# Designing a minibinder against a DUF1203 protein

The target is a bacterial DUF1203 domain-containing protein.

Target sequence: MITITPVRPDFLAKARQAGLDDQNQPVEHLIAEGGEPCRDTLRRAQPGEKLILGSYCPFSRPGPYKEYGPIFIQAEPADTPPDLTRLPTRASTGPAYLSHMFVLRAYRENETIATAGLVSTDNAQAVLEQFFTDPEVHFVLARFAAYGCYALRLDREITGK

Starting binder sequence: GARELLRRLKEARRNPEDARELVRSLVSEVRSHPNMSEDQKNRIGDFIFAFVMKPFVEVYEDFDPSDEEAEEILEPLFAS

Here is the predicted structure of the unmutated complex.
Amino acid sequence: MITITPVRPDFLAKARQAGLDDQNQPVEHLIAEGGEPCRDTLRRAQPGEKLILGSYCPFSRPGPYKEYGPIFIQAEPADTPPDLTRLPTRASTGPAYLSHMFVLRAYRENETIATAGLVSTDNAQAVLEQFFTDPEVHFVLARFAAYGCYALRLDREITGK
Amino acid sequence: GARELLRRLKEARRNPEDARELVRSLVSEVRSHPNMSEDQKNRIGDFIFAFVMKPFVEVYEDFDPSDEEAEEILEPLFAS
């Protein structure tokens, strides 16, 4: 079983409560034009929604692959939580959070890259599962293809089976 | 020094608006601090937010540093 993580809860708290991002810089407040990928909801924003833009680091260790990059979140907690039971490759209205092509990047425990692939909505789940057959793979990041920004994190769930 | 700053942080915990204003002000000063690496600045900034906002932010419910631990993290701000 694979666990989906949208965005760290402490990032949300600091951004919303103090207006600071992972580099402790002031966040930007903006009104959505529509389509912005919101990491707290795993959905694309509708025009007119209030958003926060800030620098996010999905890594916890120093190293050559550590990086910061821009992410959007809703300025206020959304009423509907993200669906964490499957990759967000489908939406009931409008474009899905992950659509067309995107990147899966698999990391070792020391946060170096073990492997990566460009995937489509059709084969992403199969590629993800194949990555997790390698015991060196500790977690996977999904990233948007064009701009390369963080989309979500995937971890191997520890089972008692 | 670090002890006096820690006292200010504890006092700010009483009011969420005062807490938010103090956090923003101090983090700005930390970012401007000469002779600190980005990692040191981020570590101190993260600590300040977590410490001051703990009463108002559930994610920090288990965050409970001793005064000695807190002073140690803040000490680089007062190094010459």

All structures and binding effects here are computed predictions, presumably sensible guesses but not measurements.

## Helices 2 and 3 and the loop

The binder's Asn42, in helix 3, rests against the target's Gln23 and hydrogen-bonds to its Tyr68 and, through backbone, its Asn24. What does N42M do?

Result: The design scores below the starting binder, which remains the current lead. It has no reliably predicted position on the target. Methionine cannot reproduce the amide's hydrogen bonding, so this site may prefer a polar side chain.

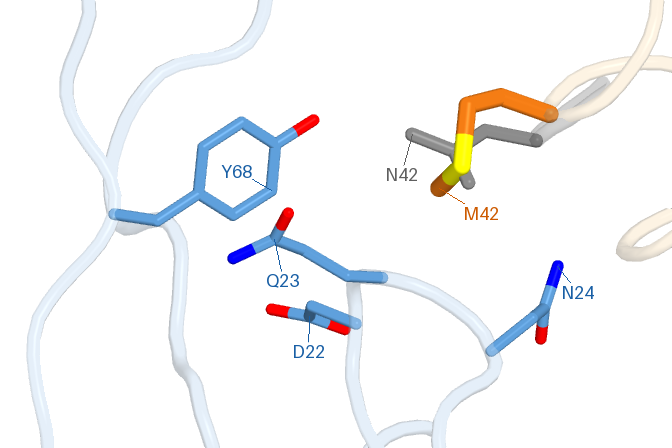
N42M near the target's Gln23, Asn24 and Tyr68, with the old side chain in gray, the new one in orange and target residues in blue. Only one of the repeated predictions is pictured each time, with dashes for its possible hydrogen bonds; the text goes by what most predictions agree on, which may be fewer bonds.

The binder's Met53, in helix 3, grazes the target's Gln17, while Val59 in the binder's loop lies against the target's Pro9 and Asp10. How does M53H/V59N compare?

Result: It scores about level with the current lead and is not kept. His53 remains marginal, and Asn59 hydrogen-bonds to the backbone of the target's Pro9. The binder's Val57 gains contact with the target's Ala13, but a hydrogen bond to the target's Gln17 and a salt bridge to its Lys66 disappear. Gains and losses may cancel.

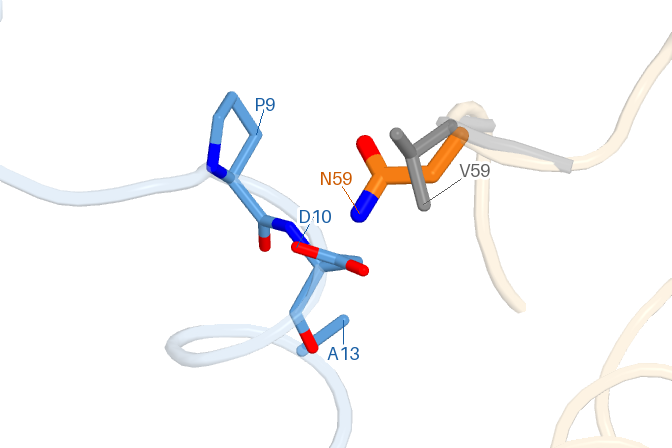
V59N beside the target's Pro9, Asp10 and Ala13.

In helix 2, the binder's Val27 touches the target's Leu20 and Asn24, while the binder's Asn42 meets the target's Gln23, Asn24 and Tyr68. What follows from V27S/N42R?

Result: This design is predicted to bind more tightly and becomes the current lead. Ser27 keeps the Leu20 contact. Arg42 lies against the target's Tyr68 and forms a salt bridge with its Asp22, despite the target's positive Arg8 and Lys66 nearby. The binder's Arg31 shifts its hydrogen bond from the target's Gln23 backbone to that of Asn24, while the binder's Asp46 loses its bond to Asn24. Arginine's polar reach or serine's smaller size could be responsible, but neither is tested alone.

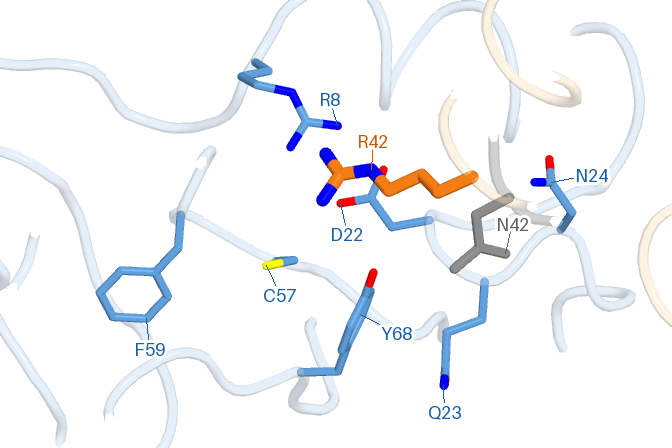
N42R among the target's Arg8, Asp22, Asn24 and Tyr68.

The binder's Asp39, in helix 3, forms a salt bridge with the target's Lys66, and the binder's Val59 touches the target's Pro9. What is the effect of D39E/V59F?

Result: Predicted binding is far weaker, with no dependable placement of the binder. Glutamate keeps the charge and phenylalanine stays hydrophobic, so added length or bulk may be the problem, at either site.

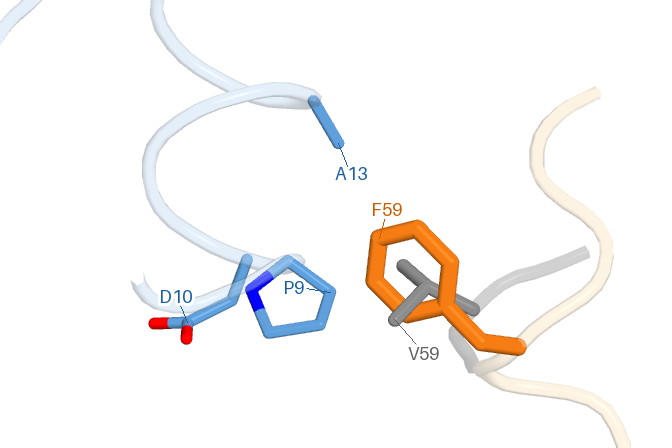
V59F with the target's Pro9, Asp10 and Ala13.

## Around the aromatic side chains

The binder's Phe49, in helix 3, sits against Ala13, Lys14, Gln17 and Ala18 on a helical stretch of the target. How does F49Y fare?

Result: The edit is predicted to be very harmful, and the binding geometry becomes uncertain. Tyrosine adds only a hydroxyl, which suggests that this patch of methyl groups and side-chain stems has no room or partner for a polar tip.

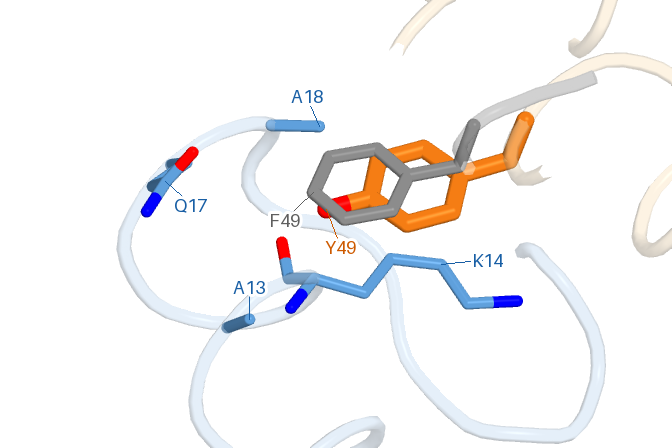
F49Y facing the target's Ala13, Lys14, Gln17 and Ala18.

The binder's Ser27 touches the target's Leu20, and the binder's Arg42 meets the target's Asp22 and Tyr68. What happens with S27L/R42F?

Result: The design scores far below the current lead and yields no trustworthy complex. Leucine may crowd position 27. Phenylalanine, like methionine earlier, removes side-chain hydrogen bonding at position 42, although the pair leaves each edit's share unknown.

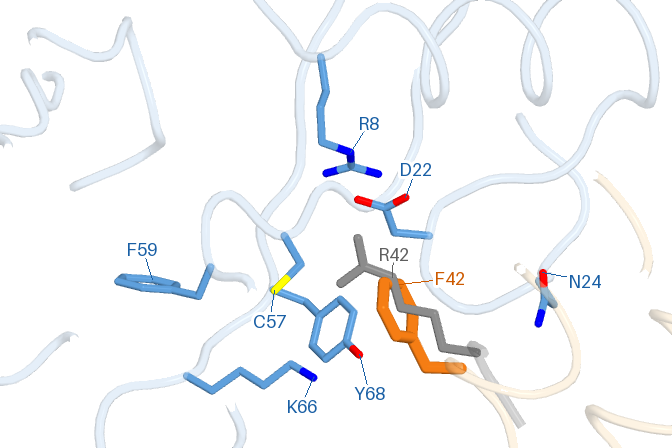
R42F among the target's Arg8, Asp22, Lys66 and Tyr68.

In the binder's loop, Tyr60 leans on the target's Asp10. What does removing its hydroxyl with Y60F do?

Result: The edit is predicted to be helpful and joins V27S/N42R in the current lead. Phe60 still touches Asp10, so the ring appears sufficient. Elsewhere, the binder's Arg20 settles against the target's Gln17, while the binder's Arg42 loses its contact and salt bridge with the target's Asp22. That bridge therefore seems dispensable, and the contacts do not clearly explain the gain.

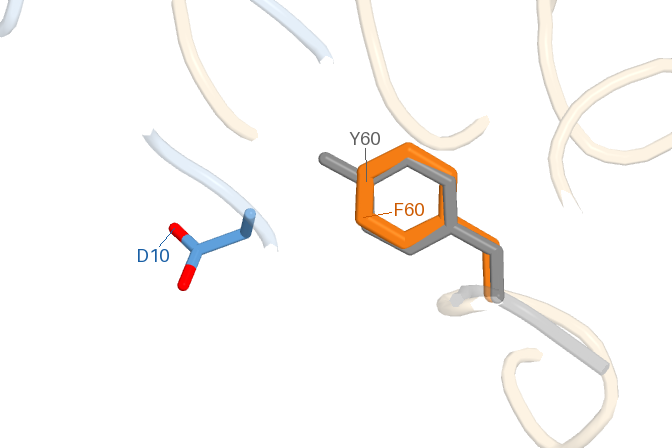
Y60F next to the target's Asp10.

With Phe60 in place, the binder's Phe49 still covers the target's Ala13, Lys14, Gln17 and Ala18. What does F49Y do in this setting?

Result: Again the design is predicted to bind much more weakly, and its placement is unresolved. The repeat suggests that the cost of the hydroxyl comes from the immediate surroundings of position 49.

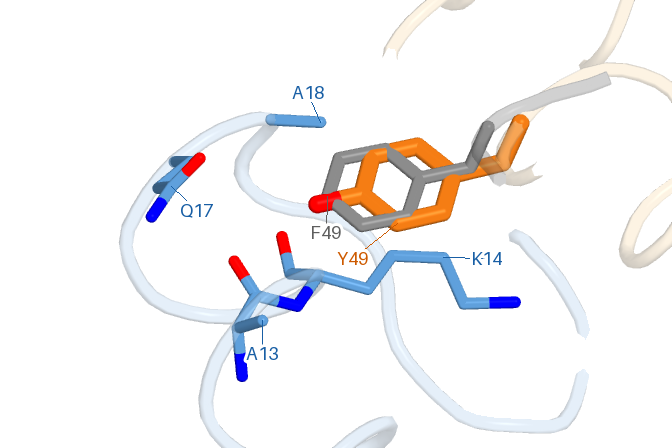
F49Y alongside the target's Ala13, Lys14, Gln17 and Ala18.

## The arginines of helix 2

The binder's Arg31 hydrogen-bonds to the backbone of the target's Asn24 and touches its Gln25. The binder's Met53 now rests on the target's Gln17. How does R31K/M53D compare?

Result: It scores far below the current lead, without a reliable structure to inspect. Lysine keeps the charge but may miss a backbone bond made by arginine's longer, forked side chain. Aspartate replaces a nonpolar contact with a charge. Either edit could account for the drop.

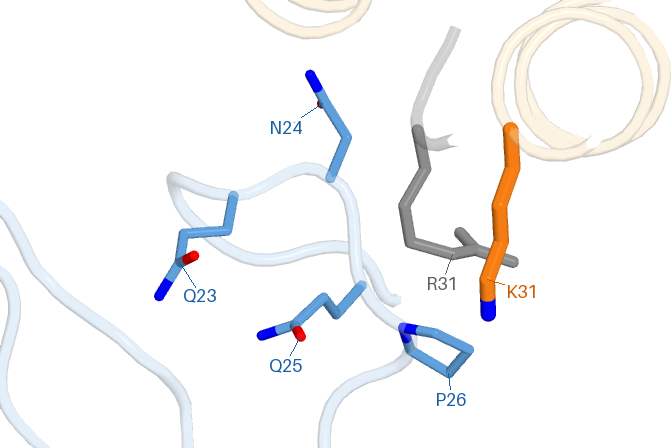
R31K near the target's Gln23, Asn24, Gln25 and Pro26.

The binder's Arg24 lies against the target's Ala18 and hydrogen-bonds to its backbone. In helix 3, the binder's Gly45 only skims the target's Lys14 and Asn24. What comes of R24Y/G45N?

Result: The pair is predicted to be very harmful, and no convincing arrangement emerges. Tyrosine may fail to replace the backbone bond, and asparagine adds a side chain where space may be scarce.

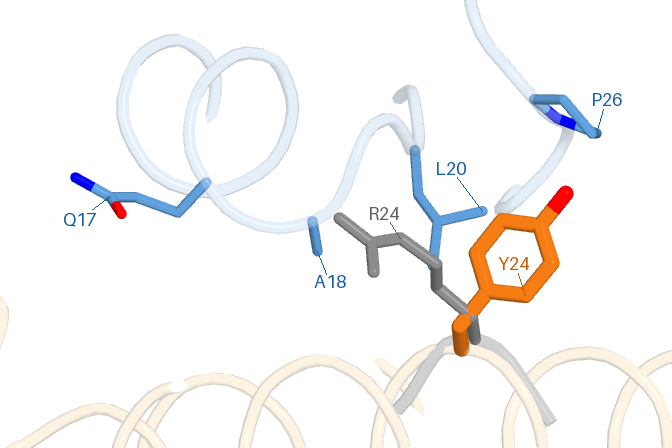
R24Y with the target's Gln17, Ala18, Leu20 and Pro26.

R24M changes only the binder's Arg24, with its contact and hydrogen bond to the target's Ala18. How does this design score?

Result: It falls far below the current lead and cannot be placed with confidence. Methionine is long and flexible but has neither a charge nor a side-chain hydrogen-bond donor, so arginine's guanidinium group probably matters here.

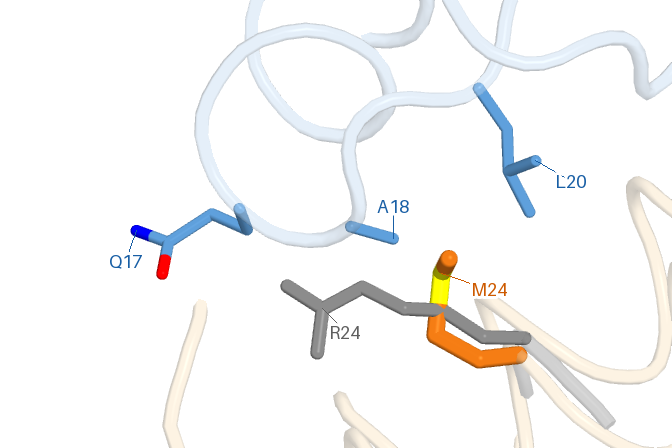
R24M beside the target's Gln17, Ala18 and Leu20.

Along the helix from Arg24 and its bond to the target's Ala18, the binder's Val30 lightly brushes the target's Asn24. What does R24V/V30Y do?

Result: The design is predicted to bind much more weakly. Tyr30 gains a hydrogen bond and closer contact with the target's Asn24, but Val24 hardly reaches Ala18 and the backbone bond is gone. Given R24M, losing arginine is the likelier cause, though Tyr30 may have a cost too.

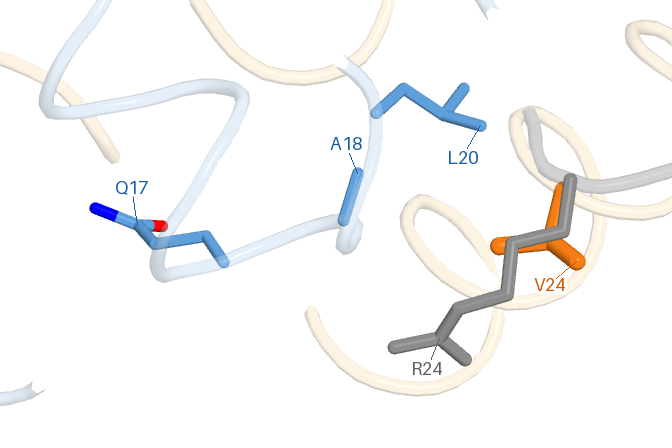
R24V near the target's Gln17, Ala18 and Leu20.

## Along helix 3 and into the loop

The binder's Phe49 presents its ring to the target's Ala13, Lys14, Gln17 and Ala18. What happens when F49H changes the type of ring?

Result: Predicted binding weakens sharply, leaving the complex ill defined. Histidine is smaller and more polar than phenylalanine. Together with tyrosine, it points to a preference for a wholly nonpolar ring.

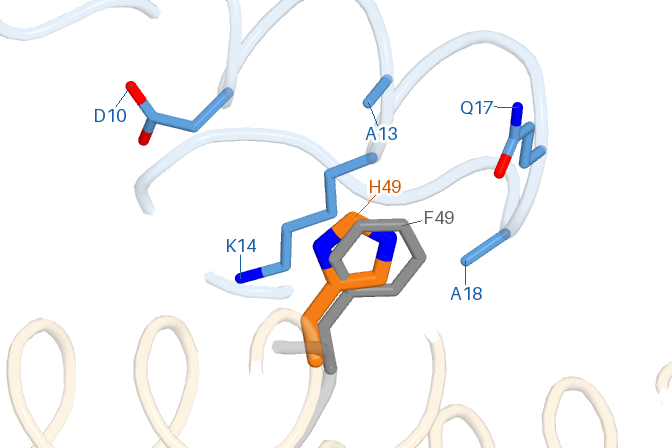
F49H among the target's Asp10, Ala13, Lys14, Gln17 and Ala18.

The binder's Met53 and Phe60 touch the target's Gln17 and Asp10, respectively. Where does M53S/F60Y land?

Result: It scores far below the current lead. Ser53 makes no lasting target contact, while Tyr60 still meets Asp10. The binder's Arg20 loses its hold on Gln17 and its Arg24 no longer nestles against the target's Ala18, although its Arg42 regains the salt bridge to the target's Asp22. Undoing Y60F probably explains part of the drop, and Met53 may also help organize the contacts around Gln17.

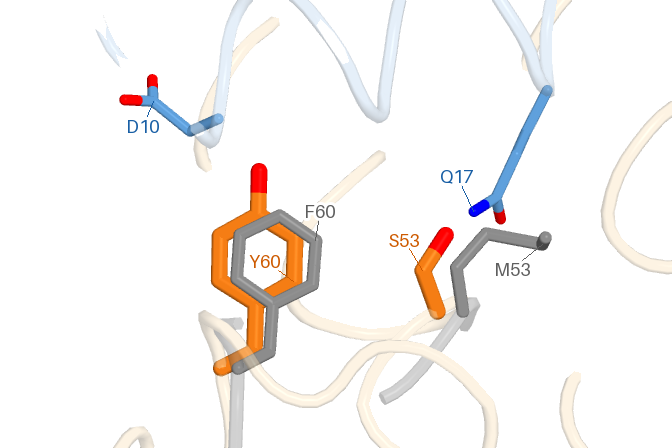
M53S/F60Y with the target's Asp10 and Gln17.

The binder's Asp39 pairs with the target's Lys66, and the binder's Val59 rests on the target's Pro9. What is the effect of D39Q/V59I?

Result: The design scores above the current lead and replaces it. Gln39 hydrogen-bonds to the target's Lys66 and Ser60 backbone, and Ile59 touches both Pro9 and Asp10 of the target. The binder's Glu38 takes over the Lys66 salt bridge and also hydrogen-bonds to the target's Tyr68. A richer polar network, a fuller loop contact or both may explain the gain.

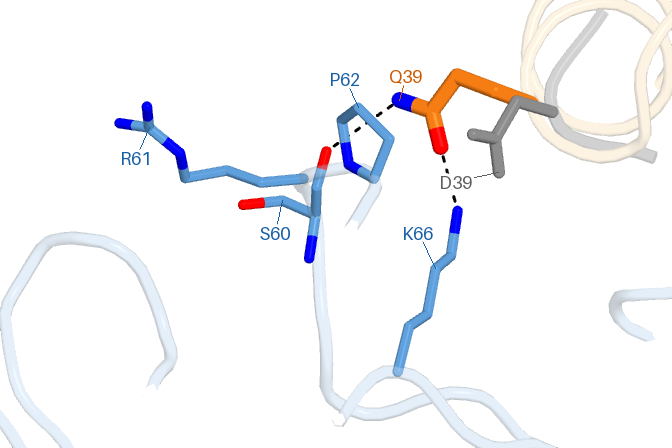
D39Q near the target's Ser60, Arg61, Pro62 and Lys66.

The binder's Lys41, in helix 3, hydrogen-bonds through its backbone to the target's Asn24. Val57, in the binder's loop, just reaches the target's Ala13 and Gln17. How does K41S/V57W fare?

Result: The pair is predicted to be very harmful, with no credible docked structure. Serine retains the backbone atoms, so that bond offers no direct explanation. It may destabilize the helix, or tryptophan may be too bulky for the loop site.

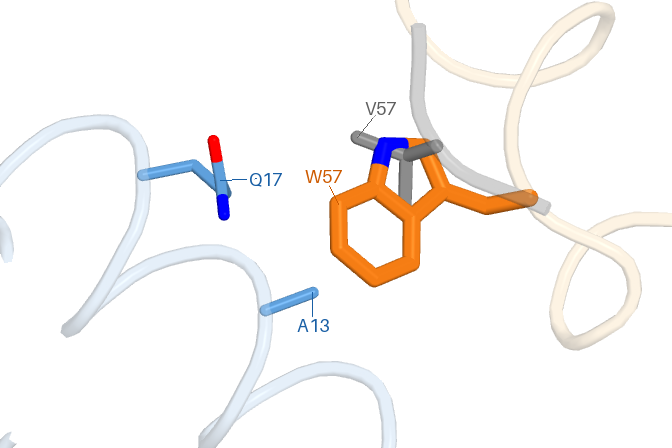
V57W beside the target's Ala13 and Gln17.

In helix 2, the binder's Arg20 touches and hydrogen-bonds to the target's Gln17. The binder's Phe49 meets that same residue, along with the target's Ala13, Lys14 and Ala18. What does R20L/F49L do?

Result: The design is predicted to bind far more weakly, in an uncertain orientation, so the current lead stands. Leu20 cannot make the side-chain hydrogen bond, and Leu49 lacks the ring's broad, flat face. Either loss could be decisive.

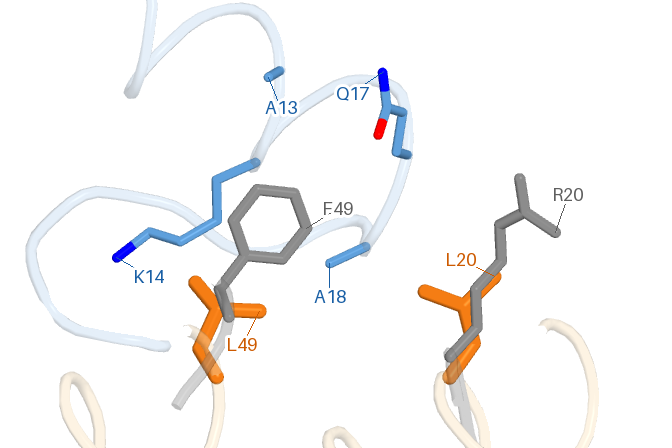
R20L/F49L with the target's Ala13, Lys14, Gln17 and Ala18.

## The whole interface

The best design carries V27S/D39Q/N42R/V59I/Y60F. It scores far above the starting binder, and its interface is predicted with confidence.

Final binder sequence: GARELLRRLKEARRNPEDARELVRSLSSEVRSHPNMSEQQKRRIGDFIFAFVMKPFVEIFEDFDPSDEEAEEILEPLFAS

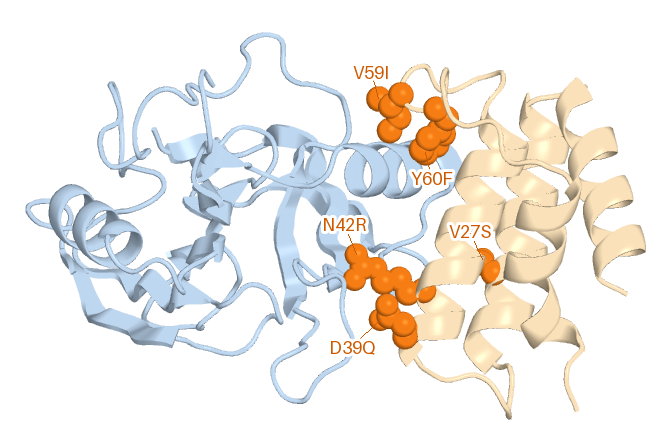
The final complex, with the target in pale blue, the binder in pale orange and side chains that differ from the start as orange spheres.

The predictions most clearly favor two binder anchors: Phe49, a nonpolar ring against the target's Ala13, Lys14, Gln17 and Ala18, and Arg24, a long hydrogen-bond donor to the target's Ala18 backbone. They also support keeping the binder's Arg20 and Arg31, which bond to the target's Gln17 and Asn24, though that evidence comes from paired edits.

Facing the target's loops, they favor polar binder residues: a small Ser27 by the target's Leu20, and Glu38, Gln39 and Arg42 around its Lys66 and Tyr68. In the final model, Arg42 hydrogen-bonds to the backbone of the target's Phe59. In the binder's own loop, Phe60 is preferred to tyrosine, and Ile59 suits the target's Pro9 and Asp10, at least alongside Gln39.

The predictions argue against a polar ring at binder position 49, replacing Arg24, or a hydrophobic residue at position 42. More tentatively, they discourage large aromatics at binder positions 57 and 59 and short polar side chains at position 53.